# A nanobody against a winged helix-turn-helix domain

The surface this nanobody covers is mostly helical: a stretch near the start of the target's chain, and a later patch that runs into a loop. It mixes exposed tryptophans and leucines with charged side chains. The target is a winged helix-turn-helix domain-containing protein from Candidatus Firestonebacteria.

Target sequence: MIQEFLSSPGKIWTYLREHGESSVYKMKKDLSMTDSMLYIGIGWLAKEGKLDIRRDDGSLKVRLIQ

Starting nanobody: QVQLQESGGGLVQPGGSLRLSCAASGSVDFILVAGWYRQAPGKQREQVATIFADGDTRYADSVKGRFTISRDNAKNTVYLQMNSLKPEDTAVYYCNAFLFSSLRGLQESWGQGTQVTVSS

A model of the two together, with the target as the first chain:
Amino acid sequence: MIQEFLSSPGKIWTYLREHGESSVYKMKKDLSMTDSMLYIGIGWLAKEGKLDIRRDDGSLKVRLIQ
Amino acid sequence: QVQLQESGGGLVQPGGSLRLSCAASGSVDFILVAGWYRQAPGKQREQVATIFADGDTRYADSVKGRFTISRDNAKNTVYLQMNSLKPEDTAVYYCNAFLFSSLRGLQESWGQGTQVTVSS
Repeated sequence: MIQEFLSSPGKIWTYLREHGESSVYKMKKDLSMTDSMLYIGIGWLAKEGKLDIRRDDGSLKVRLIQ
Repeated sequence: QVQLQESGGGLVQPGGSLRLSCAASGSVDFILVAGWYRQAPGKQREQVATIFADGDTRYADSVKGRFTISRDNAKNTVYLQMNSLKPEDTAVYYCNAFLFSSLRGLQESWGQGTQVTVSS
């Protein structure tokens, strides 16, 4: 279980490096993650200052910063 | 700071094998994702192989079936086993990792590169 959650930030980071800013919906589908895995990984990256999160047209968009 | 150091490069004949190692120096609690990239003269750096914390792997089409990425978490070391080497595999190979350290949090690091040359 903990190993699953440890993989989430790395997969999200890699995805955003390859695709640029993406909606949470698209990321969840493309990465085949549960909501829990996705949001915990986003939370960790955001806490570390690695993400910008904005609301656009009723959806959340996420992008890497620096 | 965490630095990555590659080793294991060299000159090898076509059809031969090499094993590259990438060791993290410094305080590292865990590696979230690591991989190997390569750059040949006059070409862009390209992804070769990636390994995630859960063990999932990803390979460039040009190396599938010939290269294997693996990791030893106890040693904070990532390996690339390269079999059936071809002249077109000639490049500088770079290790890359996104990792957590207690001193600096999450960070990306790159190695300095190790030369692999495949020729008769």

Structures and outcomes here are computed rather than measured, with each change in binding reflecting how a model rates that variant's interface. Residues are numbered sequentially along each chain, not by an antibody scheme. Each round tests a substitution in the reference, the best design so far.

## Round 1: L106Q

The binder's L106, in CDR3, rests against the target's W44, L45 and E48, with backbone hydrogen bonds to E48 and K50. Should L106Q be prioritized when choosing binders to make?

Prediction: Yes, binding rises, and this variant becomes the reference. Glutamine keeps those contacts, while the binder's F98 reaches target K50 and its L32 leaves target P9. An amide may suit this partly charged patch better than leucine does.

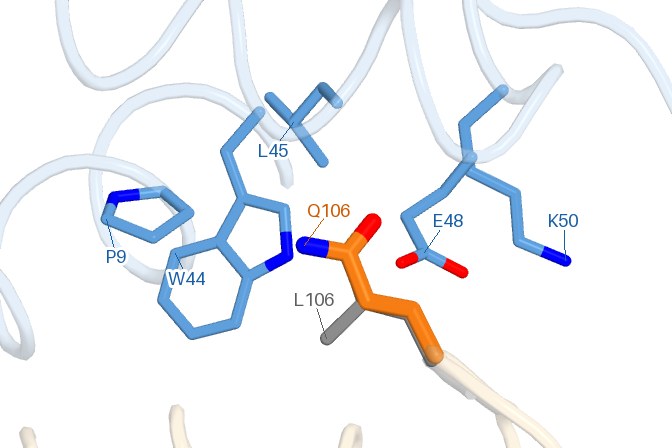
L106Q with target P9, W44, L45, E48 and K50; close-ups show the old side chain in gray, the new in orange and target residues in blue. Here and below, any dashes link polar atoms that lie close in one sampled model; only those that persist from model to model count as bonds in the text.

## Round 2: F52V

In CDR2, the binder's F52 lies across target G10, K11 and T14. Does the F52V variant hold the target as well as before?

Prediction: No, it holds far less well, so F52 stays. No reliable bound arrangement emerges. Glycine leaves a hollow on a helix, and valine is probably too short to cover it.

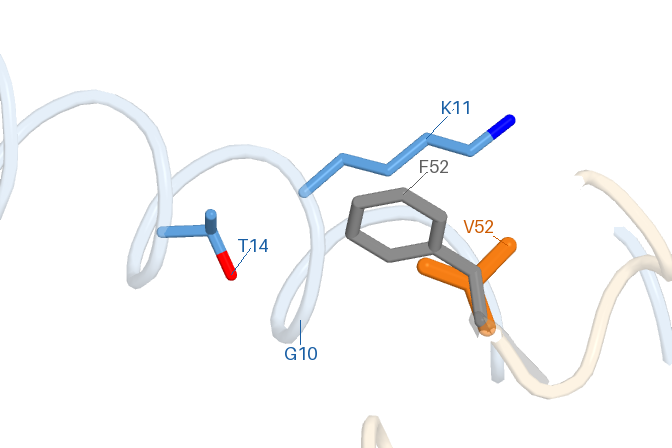
F52V overlaid on the reference pose, with target G10, K11 and T14.

## Round 3: F52L

Leucine now replaces the same ring over target G10, K11 and T14. What is the net effect of F52L on binding?

Prediction: A large net loss, leaving the reference unchanged. Again the nanobody cannot be placed with confidence. Leucine is longer than valine and also hydrophobic, which suggests that the ring's flat shape matters.

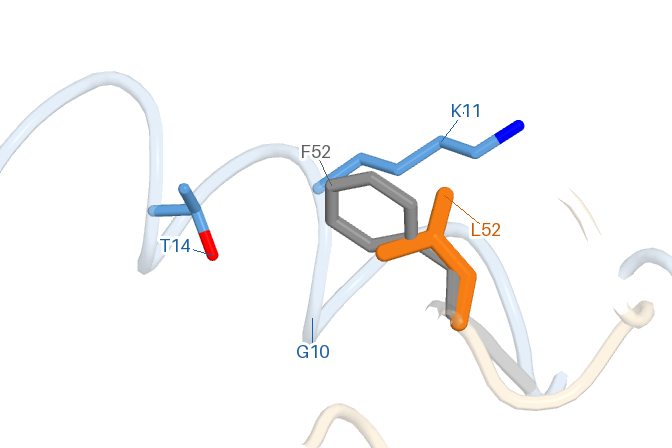
F52L overlaid on the reference pose, with target G10, K11 and T14.

## Round 4: D54Q

The binder's D54, in CDR2, touches target S7 and forms a salt bridge with K11. Is D54Q an upgrade or a downgrade for binding?

Prediction: A steep downgrade, and D54 is retained. The variant finds no convincing pose. Glutamine is longer and uncharged, so losing the attraction to the lysine is a likely cause.

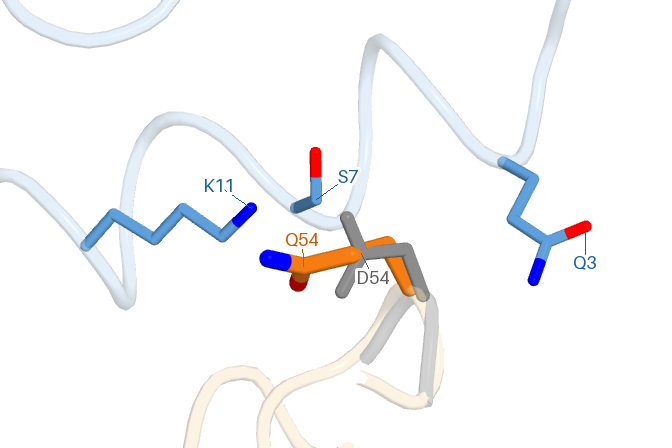
D54Q overlaid on the reference pose, with target Q3, S7 and K11.

## Round 5: F30Y

In the reference, the binder's CDR1 residue F30 leans on target L6. Is the effect of F30Y on affinity positive, negative or null?

Prediction: Positive, and Y30 is carried forward. Tyrosine leans on L6 too, with no new hydrogen bond to the target, so the contacts do not explain the gain.

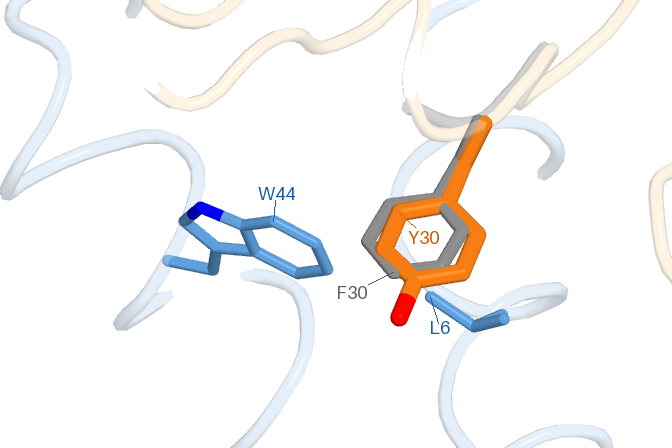
F30Y with target L6 and W44.

## Round 6: Q106L

The binder's Q106 sits against target W44, L45 and E48, its backbone bonded to E48 and K50. Does returning to leucine with Q106L compromise binding?

Prediction: Yes, binding is compromised, and Q106 remains. Leucine keeps the packing but loses the backbone hydrogen bond to K50. The binder's F98 also leaves K50, and its L32 shifts from target W44 to P9. Glutamine seems to seat CDR3 better.

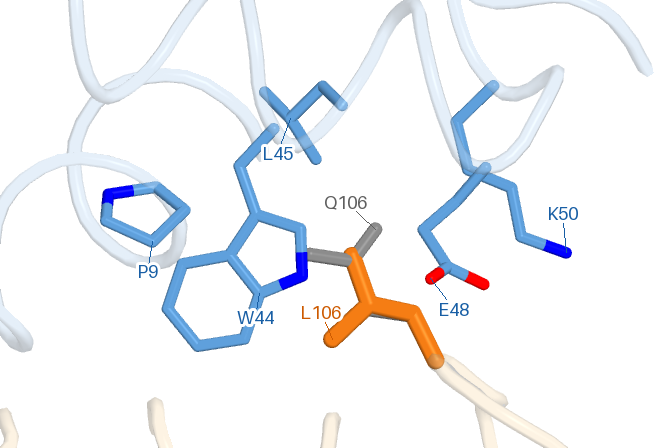
Q106L with target P9, W44, L45, E48 and K50.

## Round 7: A53Y

The binder's small A53, in CDR2, touches only target L6 in the reference. Does A53Y deserve priority among binders to make?

Prediction: Yes, binding rises, making this the new reference. Tyrosine covers L6 and S7 and hydrogen-bonds to target Q3, apparently using surface that alanine leaves bare. Elsewhere, the binder's Q106 gains a hydrogen bond to the backbone of target W44 and packs against K50, which F98 no longer touches.

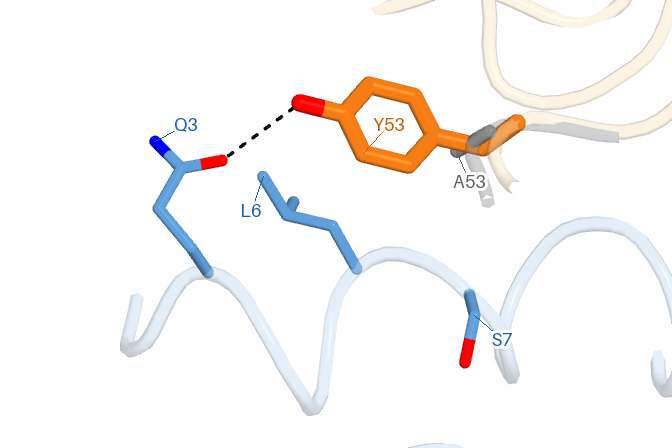
A53Y with target Q3, L6 and S7.

## Round 8: R58Y

The binder's R58, in CDR2, makes a salt bridge with target E18. With R58Y, is the target held as firmly as before?

Prediction: No, the hold is much weaker, so R58 is kept. Tyrosine makes no lasting contact with the target. It probably cannot replace the attraction between a long, positive side chain and the glutamate.

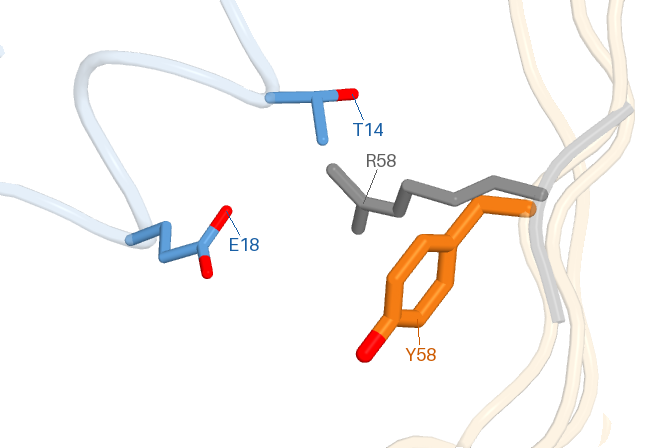
R58Y with target T14 and E18.

## Round 9: Q106R

The binder's Q106 now touches target W44, L45, E48 and K50, hydrogen-bonding to W44's backbone and, through its own backbone, to E48 and K50. What does Q106R do to binding overall?

Prediction: It brings a large net loss and is set aside. Arginine keeps the bond to W44 and adds a salt bridge with E48, but loses L45 and all contact with K50. Its bulk, or its charge near that lysine, may outweigh the new pairing.

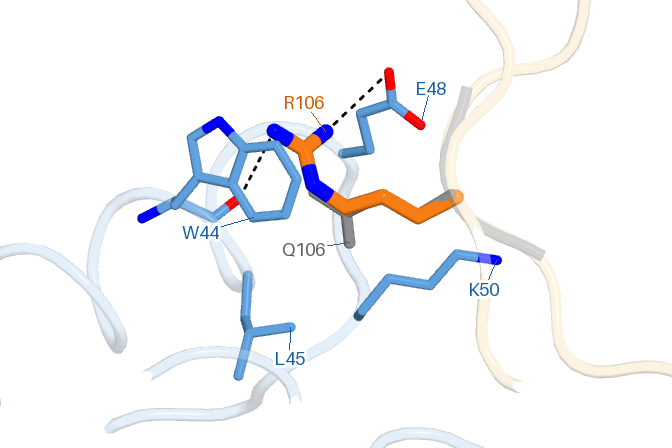
Q106R with target W44, L45, E48 and K50.

## Round 10: Y53L

The binder's Y53 covers target L6 and S7 and hydrogen-bonds to Q3. For binding, is Y53L a step up or down?

Prediction: A step down, so Y53 stays. Leucine touches only L6, as alanine did. Tyrosine's advantage likely lies in its reach and its hydroxyl group.

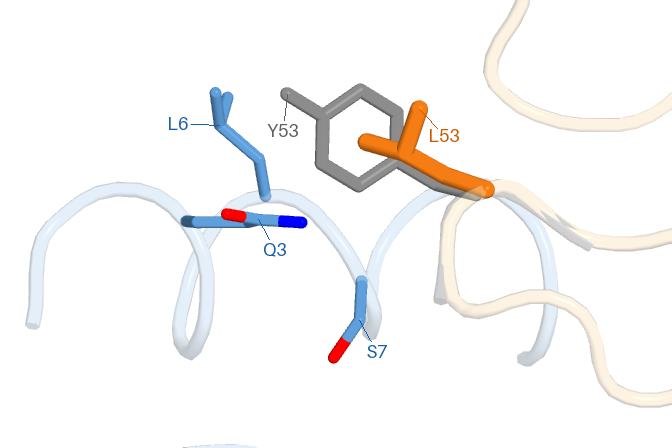
Y53L with target Q3, L6 and S7.

## Round 11: Q106L

Q106L returns in a binder carrying Y53, where the glutamine spans target W44, L45, E48 and K50 and bonds to W44's backbone. Is the effect on affinity positive, negative or null?

Prediction: Negative, and the reference stands. Leucine preserves the packing and its own backbone hydrogen bonds, but its side chain cannot bond to W44, a plausible cost. The binder's L32 again trades target W44 for P9.

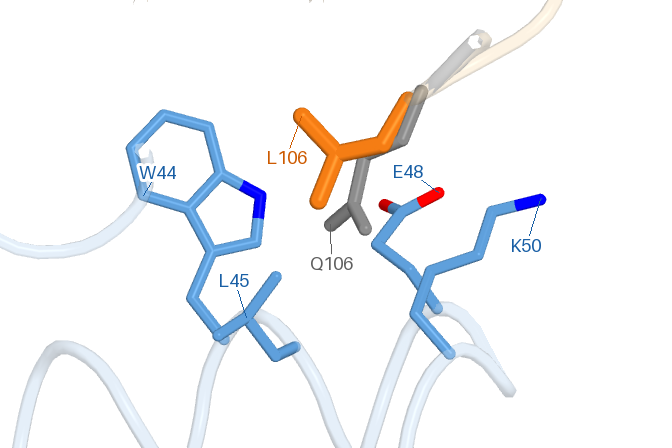
Q106L with target W44, L45, E48 and K50.

## Round 12: Q106K

Lysine replaces the binder's same glutamine amid target W44, L45, E48 and K50. Is binding compromised by Q106K?

Prediction: Yes, severely, and Q106 is retained. Lysine keeps the hydrogen bonds and forms a salt bridge with E48, though it no longer packs against that residue. The contacts hardly explain so large a drop, but together with arginine it suggests that positive charge is unwelcome here.

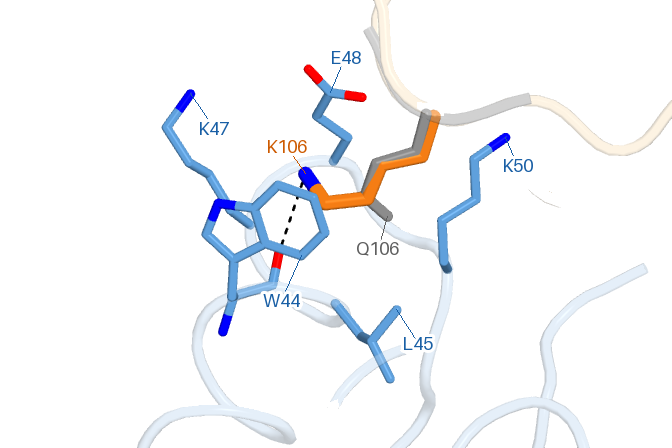
Q106K with target W44, L45, K47, E48 and K50.

## Round 13: F52Y

This substitution adds a hydroxyl to the binder's ring over target G10, K11 and T14. Should F52Y be a priority to make?

Prediction: No, binding falls, and F52 remains. Tyrosine keeps the same partners and costs less than valine or leucine did. However, the binder's Q106 loses its bond to target W44 and its packing against K50, while L32 picks up target P9 and F98 picks up K50. The hydroxyl may nudge the whole nanobody.

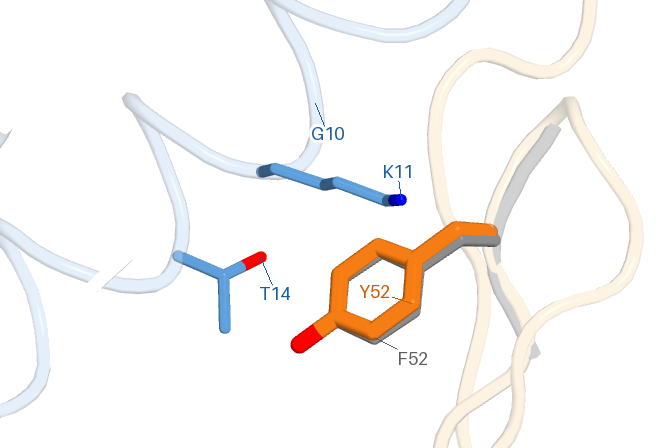
F52Y with target G10, K11 and T14.

## Round 14: D56Y

The binder's D56, in CDR2, lies against target K11 and shares its positive charge with D54 through a second salt bridge. Does the D56Y variant hold on equally well?

Prediction: No, it holds far less well and is dropped. No dependable pose is found. A bulky, neutral ring probably cannot stand in for the acid beside K11.

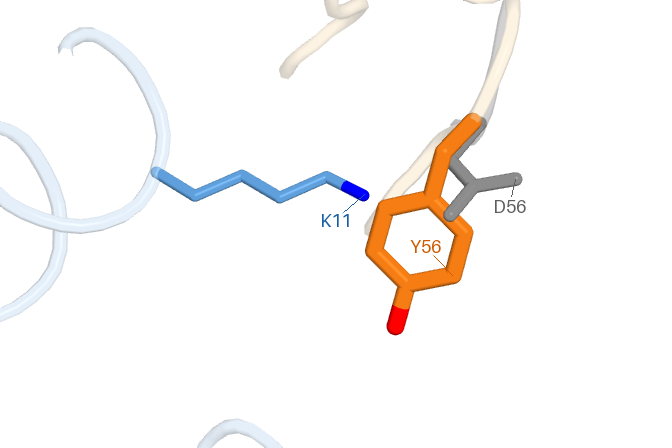
D56Y with target K11.

## Round 15: F98L

In CDR3, the binder's F98 bridges target W13 and L45. What is the net change in binding with F98L?

Prediction: A net loss, so F98 stays. Leucine touches W13 but misses L45. The binder's Q106 also loses L45 and its bond to target W44, and L32 moves from W44 to P9. The larger ring seems to support the contacts around it.

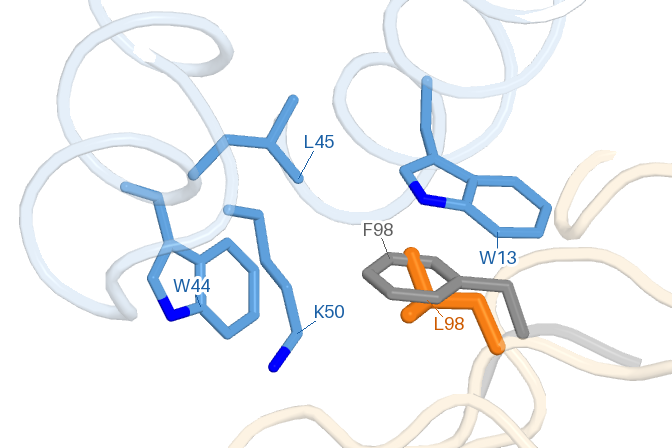
F98L with target W13, W44, L45 and K50.

## Round 16: D56H

Histidine replaces the binder's aspartate that touches and pairs with target K11. Is D56H an upgrade or a downgrade?

Prediction: A major downgrade in binding, and D56 is kept. The bound position is again uncertain. Histidine is smaller than tyrosine and can hydrogen-bond, so the missing negative charge is the likeliest shared problem.

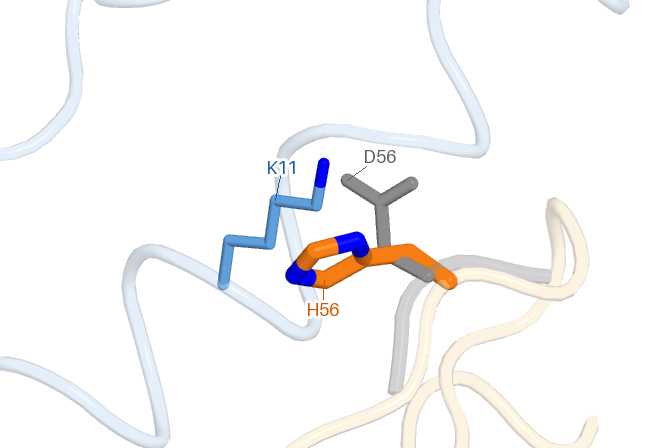
D56H overlaid on the reference pose, with target K11.

## Round 17: F98I

Isoleucine takes the place of the binder's ring between target W13 and L45. Does F98I have a positive, negative or null effect on affinity?

Prediction: Strongly negative, and the reference is unchanged. Isoleucine reaches only W13, which the binder's V33 no longer touches. Binder Q106 stops packing against target W44 and swaps its bond to that residue's backbone for another hydrogen bond to it, while binder F100 meets target E48. Branching close to the backbone may disturb this area more than leucine does.

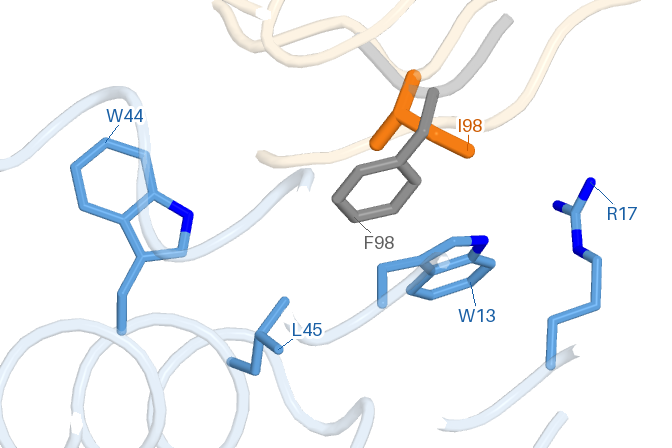
F98I with target W13, R17, W44 and L45.

## Round 18: Y30A

The binder's Y30 rests on target L6. Does Y30A compromise binding?

Prediction: Yes, binding weakens, and Y30 is retained. Alanine has no stable contact with the target, presumably because it is too short to reach L6.

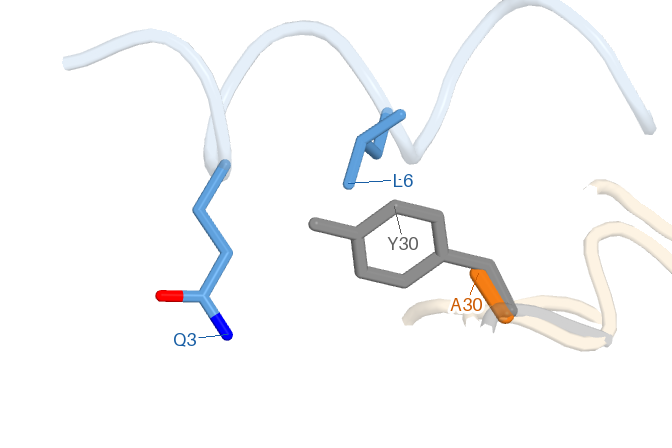
Y30A with target Q3 and L6.

## What this target wants from a binder

The best design carries F30Y, A53Y and L106Q. It is predicted to bind far better than the starting nanobody, with moderate confidence in the modelled interface.

Final sequence: QVQLQESGGGLVQPGGSLRLSCAASGSVDYILVAGWYRQAPGKQREQVATIFYDGDTRYADSVKGRFTISRDNAKNTVYLQMNSLKPEDTAVYYCNAFLFSSLRGQQESWGQGTQVTVSS

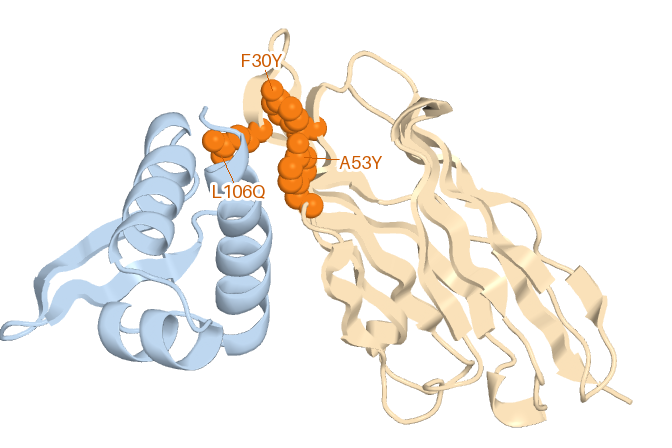
The final complex, with the target pale blue, the binder pale orange and side chains that differ from the start as orange spheres.

The predictions favor aromatic rings on the target's helices. These are phenylalanine at binder position 52, over target G10, K11 and T14, and at 98, between target W13 and L45. Tyrosine is preferred at 30, against target L6, and at 53, where it also reaches target S7 and Q3.

They also favor keeping CDR2's charge pairs: binder D54 and D56 with target K11, and binder R58 with target E18. At binder position 106, neutral, polar glutamine does best beside target W44, L45, E48 and K50. The binder's Y37, N96 and E108 engage target R17, and its L32, V33 and F100 add packing, but these positions are untested.

The changes to avoid, as modelled, are replacing the rings with aliphatic side chains, adding a hydroxyl at 52, removing the CDR2 charges, and putting leucine or especially a positive residue at 106, even one that gains a salt bridge.